Engineer: The target is a DUF3263 domain-containing protein from an unclassified Rhodococcus, possibly just one domain of it: MNDQEQRMIEYASQWMSYGGGDDEILAEFGLTPEQFYRRLLHLVSTPRVGGPNAKARGQLGRFSSKKVAAYATLRTAPIRR

The starting antibody Fv, numbered sequentially along each chain, is: VH: EVQLVQSGPELKKPGASVKVSCKASGYNFTKGAINWVRQAPGQGLEWMGWILTKKGEPTYADDFKGRFVFSLDTSVSTAYLQISSLKAEDTAVYYCERIYIQYNWGQGTLVTVSS VL: DIQVTQSPSSLSASVGDRVTITCITSTDEDQEANWYQQKPGKVPKLLISGTSILEPGVPSRFSGSGSGTDFTLTISSLQPEDVATYYCLQDYFFPRTFGQGTKVEIK

Computed backbone of the complex, before any changes:
């Protein structure tokens, strides 16, 4: 894993129990929240040297998958009041 | 619904300044960023940079560090692009684009710089 | 600096032809790419995000593929309304970078 990928995992791990640090993702990483969580889901889908253990990958994977689905729904939602 | 409405076309002489506005509606303006994108006549799209709308922190692409200034007025949900010391090569359509959850474009502002 | 190179710069094809546009980035790491369509006199329109995600309302003849630093936009059967310039955008790494564009015309 490179330095940016490591920062992403650390950031998600830090903020996951608070619902994520989504408001700052664009400033911190230059990614939309949907992009961030798509990339994070990919990073934790397989074991990597220096990466999180199996339990952490499972937690981050489920969290990221839910976030991707939520943002995809918000992006395509037809109803705004 | 999300809308970005830009100010009208500008005709300027070299050496003048211009300020393009981009008024946003239909979302929380303090979330995400406003991109500025340039398209010279017959040319491609160029990313100029963005401004994070929560803190008003601009970031410029290398070619746009100097005469180009991004700013905000959050009380009216408006982003601004100011270009100083206008040159003929600044003639272009300037777009604002919201990025966060959705990608919404303004209609573009033609700035023409000629003697 | 990140370079984003599209091929070809322009093409002319017949209605019904399969059209393929490629986009190569200069980054050292795997990324994703987006595809925009810009019809003459119009604002750009996002067609494909995240390399292969078809945006709502975009005809199914459009598809995106690729991996690493090589990406492809495919129009399976070119239609007259597809006359436009197509741009790939890399926004996975800072700074966000457009390709130079590919102009598509009908023979």
């Amino acid at each position: 894993m490179n330095d940016q990928e490591q920062r992403m995992i650390e950031y998600a791990s830090q903020w996951m129990s608070y619902g994520g640090g989504d408001d700052e993702i664009l400033a911190e990483f230059g990614l939309t929240p949907e992009q961030f969580y798509r990339r994070l889901l990919h990073l934790v889908s397989t074991p990597r040297v220096g990466g999180p253990n199996a339990k952490a990958r499972g937690q981050l994977g489920r969290f990221s998958s839910k976030k991707v689905a939520a943002y995809a729904t918000l992006r395509t939602a037809p109803i705004r009041r | 619904e999300v809308q970005l409405v830009q100010s009208g076309p500008e005709l300027k002489k070299p050496g003048a300044s211009v300020k393009v506005s981009c008024k946003a509606s239909g979302y929380n303006f303090t979330k995400g960023a406003i991109n500025w994108v340039r398209q010279a006549p017959g040319q491609g799209l160029e990313w100029m940079g963005w401004i994070l709308t929560k803190k008003g922190e601009p970031t410029y692409a290398d070619d746009f560090k100097g005469r180009f200034v991004f700013s905000l007025d959050t009380s009216v949900s408006t982003a601004y692009l100011q270009i100083s010391s206008l040159k003929a090569e600044d003639t272009a359509v300037y777009y604002c684009e919201r990025i966060y959850i959705q990608y919404n474009w303004g209609q573009g502002t033609l700035v023409t710089v000629s003697s | 600096d990140i370079q984003v190179t599209q091929s070809p710069s322009s093409l002319s094809a017949s209605v019904g032809d399969r059209v393929t546009i490629t986009c190569i980035t200069s980054t050292d790491e795997d990324q994703e790419a987006n595809w925009y369509q810009q019809k003459p006199g119009k604002v750009p329109k996002l067609l494909i995000s995240g390399t292969s995600i078809l945006e709502p309302g975009v005809p199914s003849r459009f598809s995106g593929s690729g991996s690493g630093t090589d990406f492809t936009l495919t129009i399976s059967s070119l239609q007259p309304e597809d006359v436009a310039t197509y741009y790939c955008l890399q926004d996975y790494f800072f700074p966000r970078t457009f390709g130079q564009g590919t102009k598509v015309e009908i023979k």

Analyst: All structures and binding outcomes here are predicted from models of the target with its binder, not measured.

Engineer: What does heavy-chain p.Lys55Thr / light-chain p.Asp91Thr do?

Analyst: It ranks far worse. Heavy-chain position 55 makes no steady contact either way. Light-chain 91, in CDR-L3, trades a hydrogen bond with target Gln35 for a backbone one with Arg39, and light-chain Glu32 loses its salt bridge to target Arg38. That lost charge pair may matter, but neither change is isolated.

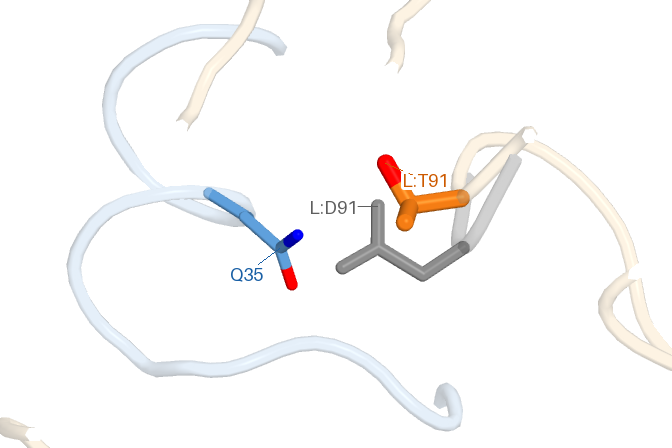
Light-chain p.Asp91Thr beside target Gln35, with the old side chain gray, the new one orange and target residues blue. In every panel, a dashed line is a polar contact in that particular model; the description keeps to bonds found in a majority of the models.

Engineer: And heavy-chain p.Tyr100Lys / light-chain p.Ile53Leu?

Analyst: A large predicted loss. In the parent sequence, heavy-chain Tyr100 rests against target Pro33, and light-chain Ile53 against target Arg38. Lysine plausibly replaces an aromatic ring poorly, but the variant cannot be placed reliably, so its contacts are unknown.

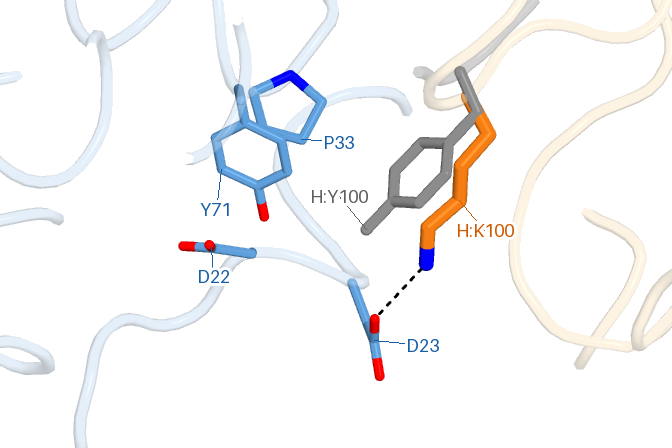
Heavy-chain p.Tyr100Lys with target Asp22, Asp23, Pro33 and Tyr71.

Engineer: How does light-chain p.Glu55Thr / p.Phe93Tyr fare?

Analyst: It is inferior by the score. Short, neutral threonine gives up the salt bridge from CDR-L2 to target Arg75, while position 93 goes from grazing target Arg39 to grazing Asn2. New polar contacts elsewhere, including to target His42 and Arg39, apparently do not compensate.

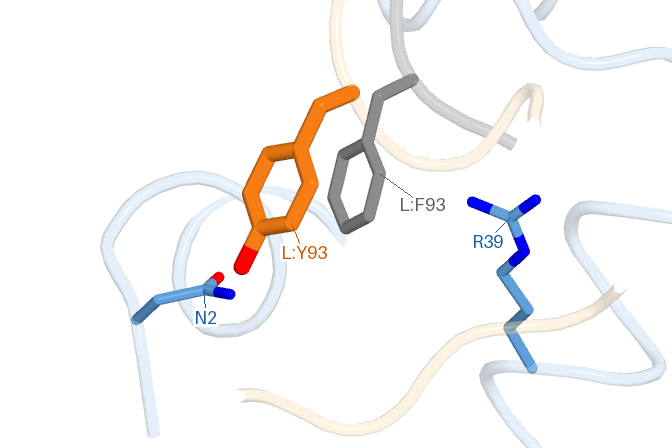
Light-chain p.Phe93Tyr with target Asn2 and Arg39.

Engineer: What about heavy-chain p.Ile99Val / light-chain p.Glu55Lys?

Analyst: That ranks far worse. Heavy-chain Ile99 only brushes target Leu26, whereas light-chain Glu55 pairs with target Arg75, which a lysine would be expected to repel. With no trustworthy model of the variant complex, that remains an inference.

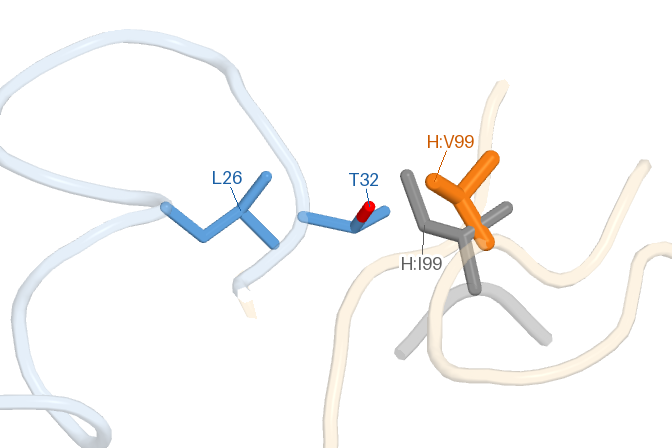
Heavy-chain p.Ile99Val with target Leu26 and Thr32.

Engineer: Next is light-chain p.Glu29Tyr / p.Glu55Asp.

Analyst: A predicted loss. Glu29, in CDR-L1, hydrogen-bonds to target Asn2, though it sits near the like-charged Glu5; tyrosine finds no steady partner. Asp55 keeps the bridge to target Arg75, and light-chain Ser49 gains a bond there, but light-chain Ile53 leaves target Arg38. Keeping that bridge is not enough here.

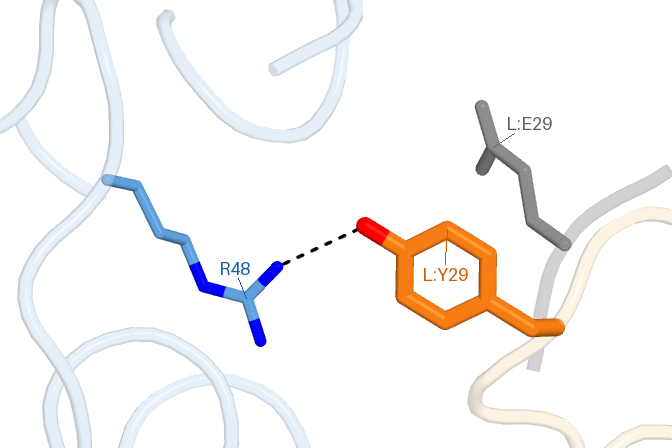
Light-chain p.Glu29Tyr with target Arg48, the old binder laid onto the new pose.

Engineer: What comes of light-chain p.Gly50Ala / p.Asp91Glu?

Analyst: It ranks worse. Position 50 just skims target Arg38 either way. Glu91 keeps the hydrogen bond to target Gln35 and adds a backbone one to Arg39, which also gains a salt bridge from light-chain Glu32. These contacts do not explain the decline.

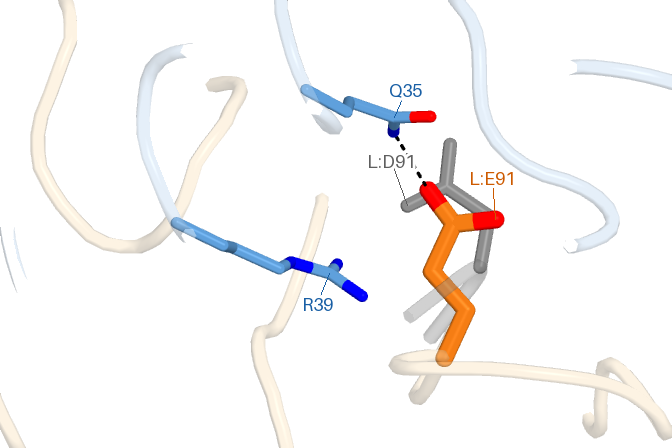
Light-chain p.Asp91Glu with target Gln35 and Arg39.

Engineer: And heavy-chain p.Lys31Phe / light-chain p.Gly50Ala?

Analyst: Far inferior by the score, with the binder's placement left uncertain. Phenylalanine cannot form the salt bridge that Lys31, in CDR-H1, makes with target Asp23. That is a plausible cause, but the alanine appears in the previous step's loss too.

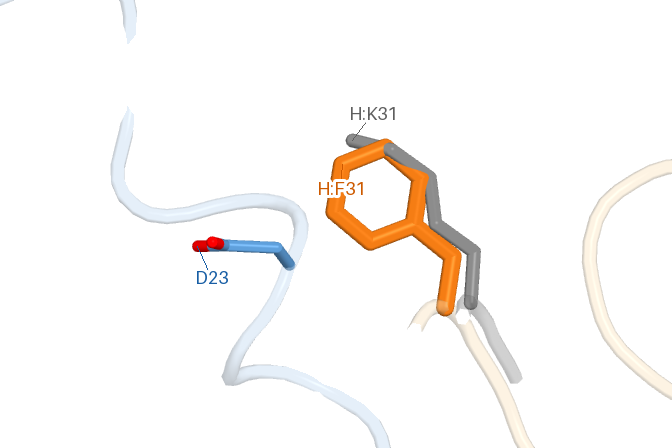
Heavy-chain p.Lys31Phe with target Asp23.

Engineer: What does heavy-chain p.Lys54Arg / p.Ile99Thr give?

Analyst: A predicted gain, and this becomes the parent sequence. Arg54, in CDR-H2, keeps the salt bridge to target Glu24, and its broad guanidinium group may suit that acidic patch. Thr99 lightly meets target Thr32 as well as Leu26. The contacts shift too little to credit either change.

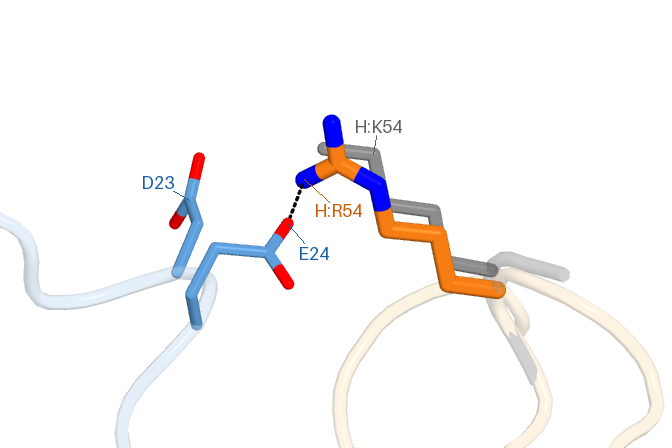
Heavy-chain p.Lys54Arg with target Asp23 and Glu24.

Engineer: Now heavy-chain p.Lys55Tyr / p.Gln102Arg / light-chain p.Ala33Val?

Analyst: It is superior by the score, and all three changes carry forward. Where heavy-chain Lys55 hardly reaches target Glu24, tyrosine hydrogen-bonds to it and lies against Glu24 and Ala27. In CDR-H3, Gln102 leans on target Arg75; the longer arginine also reaches Ile79 and bonds to the backbone of Arg75 and Ala77.

Light-chain 33 stays out of contact. Light-chain Asp30 gains a bridge to target Arg39, and light-chain Glu32 takes over Asp91's hydrogen bond to target Gln35. The wider coverage may help, though the credit cannot be divided.

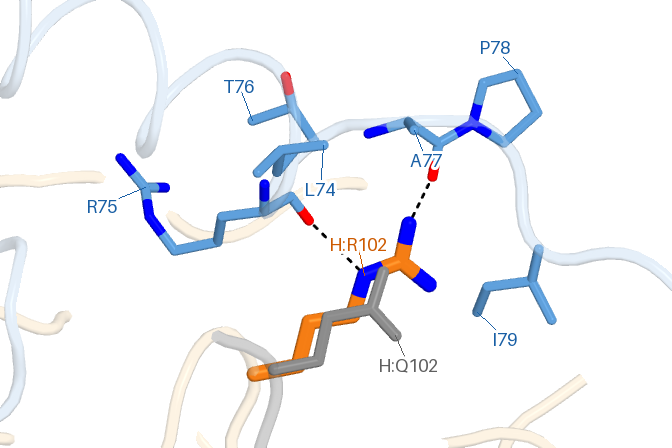
Heavy-chain p.Gln102Arg with the target stretch from Leu74 to Ile79.

Engineer: What about heavy-chain p.Leu52Asp alone?

Analyst: It ranks far worse. Leu52, in CDR-H2, nestles against target Leu26 and Ala27, while aspartate keeps only a faint touch on Ala27. Light-chain bonds to target Arg39 also disappear. A charged group probably suits this nonpolar patch badly, especially with acidic target residues nearby.

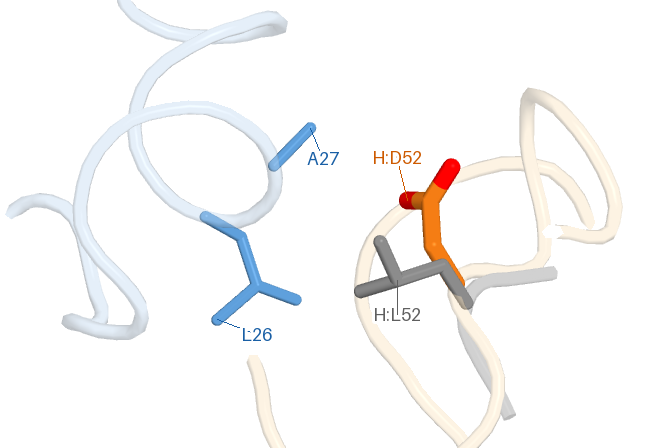
Heavy-chain p.Leu52Asp with target Leu26 and Ala27.

Engineer: And heavy-chain p.Leu52Asp / p.Ile101Val?

Analyst: Again a large predicted loss. Val101, in CDR-H3, retains isoleucine's contacts with target Tyr71, Leu74 and Arg75, while Asp52 again abandons target Leu26. The aspartate alone is enough for a large drop, so this says little about valine.

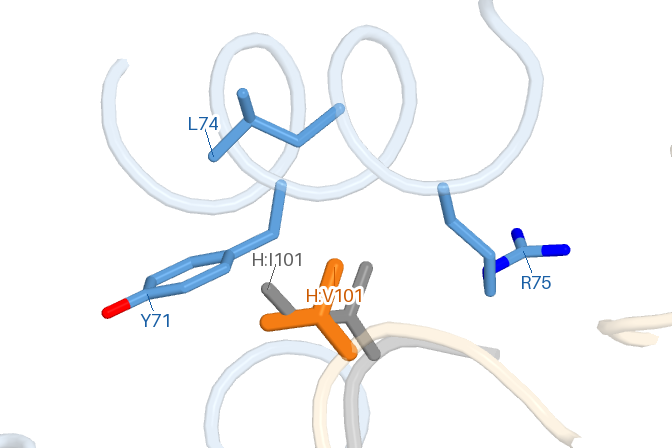
Heavy-chain p.Ile101Val with target Tyr71, Leu74 and Arg75.

Engineer: How does light-chain p.Thr51Asn compare?

Analyst: It ranks about the same, and the parent sequence stays. Neither side chain at this CDR-L2 position steadily contacts the target. Light-chain Asp30 loses its bridge to target Arg39, which suggests that pairing is dispensable.

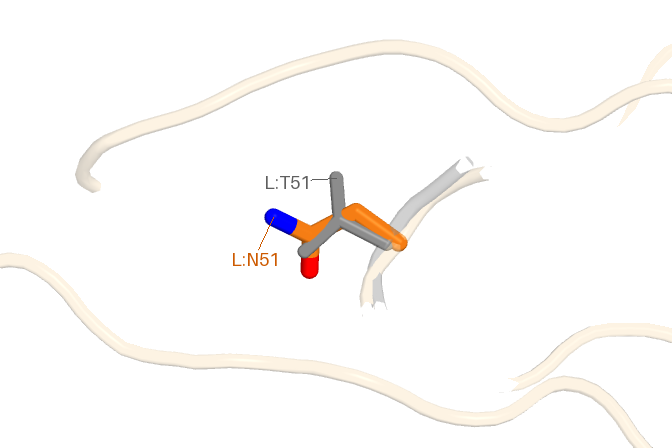
Light-chain p.Thr51Asn, with no target residue close enough to draw.

Engineer: Next, light-chain p.Glu32Tyr.

Analyst: Far inferior by the score. Glu32, in CDR-L1, hydrogen-bonds to target Gln35 and forms a salt bridge with Arg38. Tyrosine removes the charge and adds bulk, and no dependable binding arrangement emerges. The change stands alone, so this position matters, probably through charge, fit or both.

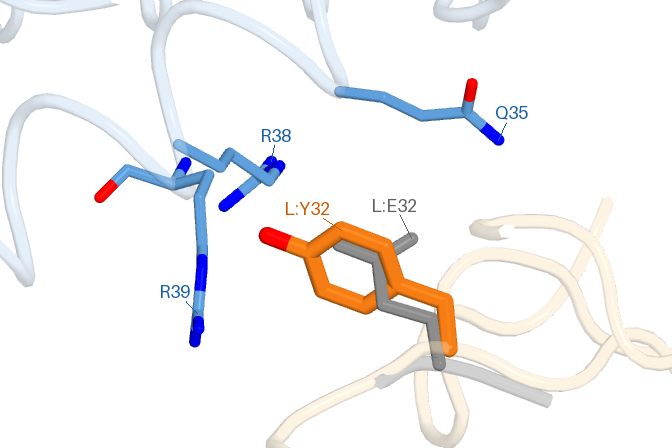
Light-chain p.Glu32Tyr with target Gln35, Arg38 and Arg39.

Engineer: What does light-chain p.Asp91Thr / p.Pro95Ser do?

Analyst: It ranks better and becomes the parent sequence. Position 91 goes from a backbone hydrogen bond with target Gln35 to a slight touch, and 95 has no steady contact either way. Light-chain Tyr92 leaves target Leu31 and swaps its hydrogen bond from Arg39 to Asn2. Light-chain Asp30 gains a backbone bond to target Arg39 but nears Glu5.

The contacts give no clear explanation; removing proline may let CDR-L3 settle differently. Thr91 is also part of the first step's loss, so its effect may depend on its surroundings or be masked by the accompanying change.

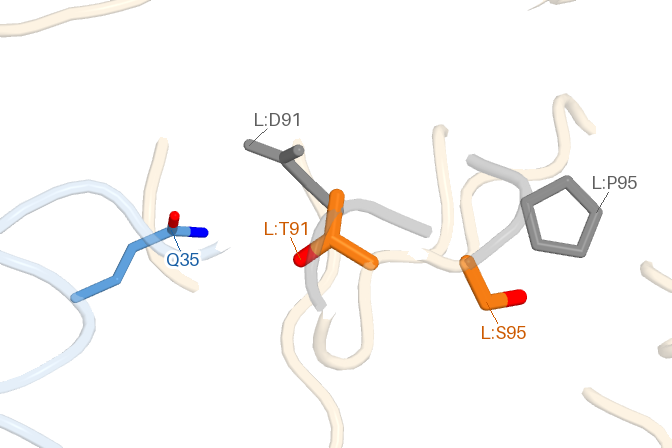
Light-chain p.Asp91Thr / p.Pro95Ser with target Gln35.

Engineer: And heavy-chain p.Gly32Phe / light-chain p.Glu55Tyr?

Analyst: A large predicted loss, without a reliable model of the complex. Heavy-chain Gly32 just meets target Leu26, so a ring there may lack room. Light-chain Glu55 only grazes target Arg75 in this parent sequence, so a broken salt bridge is not an obvious explanation.

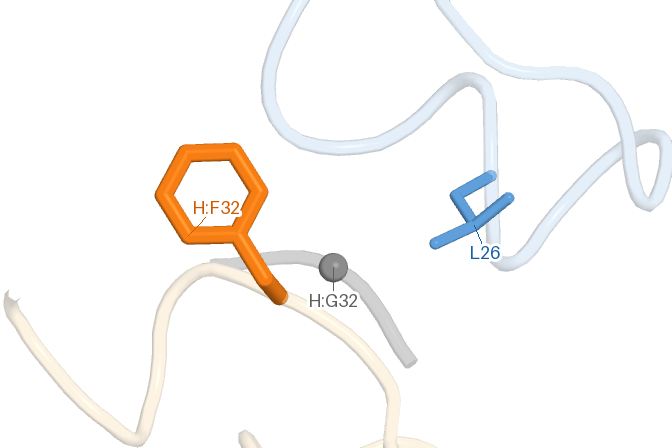
Heavy-chain p.Gly32Phe with target Leu26, the variant laid onto the earlier design's pose.

Engineer: What about heavy-chain p.Arg102Gln / light-chain p.Asp30Pro?

Analyst: It is level by the score, and neither change is kept. Heavy-chain Gln102 still bonds to the backbone of target Leu74 and Arg75 but misses Ala77. Light-chain Pro30 keeps the backbone bond to target Arg39, shedding both the salt bridge and the like-charge approach to Glu5. Either both changes matter little or they offset each other.

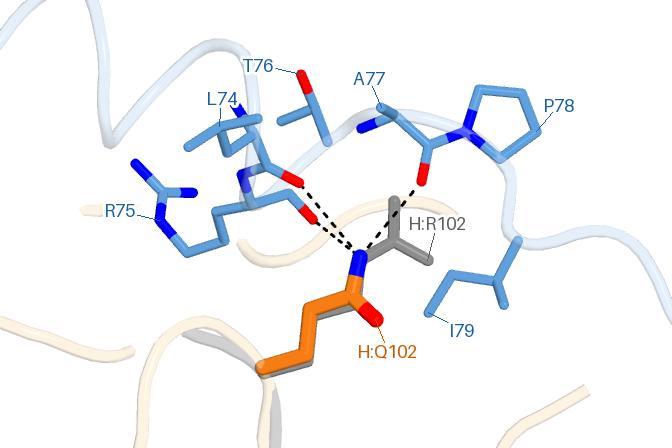
Heavy-chain p.Arg102Gln with the target stretch from Leu74 to Ile79.

Engineer: How does light-chain p.Asp30Trp fare?

Analyst: It is superior by the score and carries forward. Tryptophan gives up the salt bridge to target Arg39 but keeps the backbone bond, and lays its ring against Arg39 and His42. Position 30 no longer puts a negative charge near target Glu5, though light-chain Glu29 now does, while bonding to Asn2. Light-chain Arg96 gains a bond to target Gln35. A broad aromatic surface seems to serve better here than a charge pair.

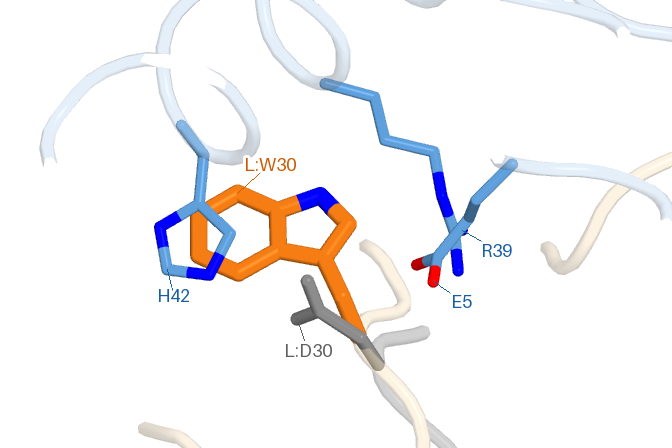
Light-chain p.Asp30Trp with target Glu5, Arg39 and His42.

Engineer: And heavy-chain p.Lys31Arg / light-chain p.Trp30Gln?

Analyst: It ranks worse. Heavy-chain Arg31 preserves the bridge to target Asp23. Light-chain Gln30 keeps the backbone bond to target Arg39 but loses the ring's contact with Arg39 and His42, and light-chain Arg96 lets go of target Gln35. Losing the ring is the likelier cause, although it is not isolated.

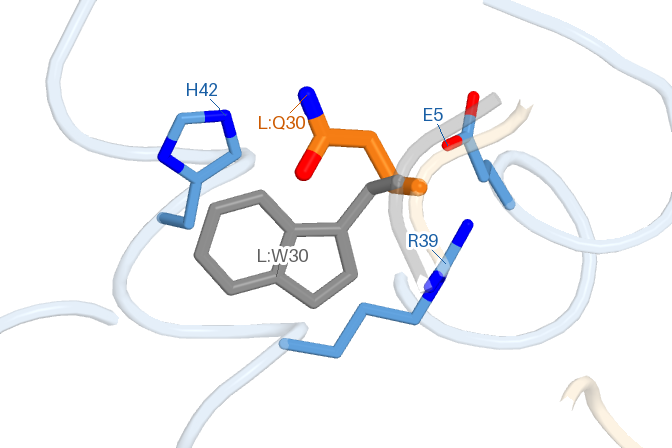
Light-chain p.Trp30Gln with target Glu5, Arg39 and His42.

Engineer: Which design comes out best overall?

Analyst: The one combining heavy-chain p.Lys54Arg / p.Lys55Tyr / p.Ile99Thr / p.Gln102Arg with light-chain p.Asp30Trp / p.Ala33Val / p.Asp91Thr / p.Pro95Ser. It ranks far better than the start, and its interface is predicted with confidence. Its sequence is: VH: EVQLVQSGPELKKPGASVKVSCKASGYNFTKGAINWVRQAPGQGLEWMGWILTRYGEPTYADDFKGRFVFSLDTSVSTAYLQISSLKAEDTAVYYCERTYIRYNWGQGTLVTVSS VL: DIQVTQSPSSLSASVGDRVTITCITSTDEWQEVNWYQQKPGKVPKLLISGTSILEPGVPSRFSGSGSGTDFTLTISSLQPEDVATYYCLQTYFFSRTFGQGTKVEIK

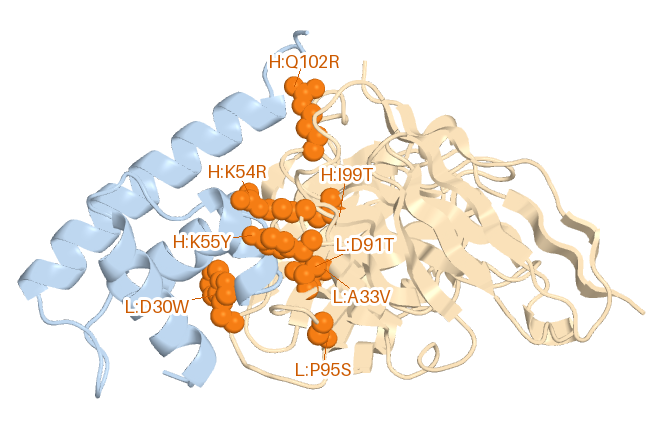
The whole final complex, target pale blue and binder pale orange, with side chains that differ from the start as orange spheres.

Engineer: So what does this target want from a binder?

Analyst: On the heavy chain, the predictions favor positive residues at 31 and 54 facing target Asp23 and Glu24, with Tyr55 alongside. They favor nonpolar cover from Trp50 and especially Leu52 around target Leu26. In CDR-H3, Tyr100 meets target Pro33, Ile101 meets target Tyr71, Leu74 and Arg75, and arginine or perhaps glutamine at 102 bonds to the neighboring target backbone.

On the light chain, they favor Glu32 opposite target Arg38, Trp30 over target Arg39 and His42, and, less certainly, Glu55 near target Arg75. CDR-L3 completes the modeled interface, with Tyr92, Phe93 and Phe94 covering the target around Phe29 and Arg39, and Thr91 and Arg96 bonding to target Gln35.

The clearest things to avoid are aspartate at heavy-chain 52 and tyrosine at light-chain 32. Paired changes also caution against bulky rings at heavy-chain 31 and 32, and lysine at heavy-chain 100 or light-chain 55. Extra polar contacts alone do not ensure stronger predicted binding.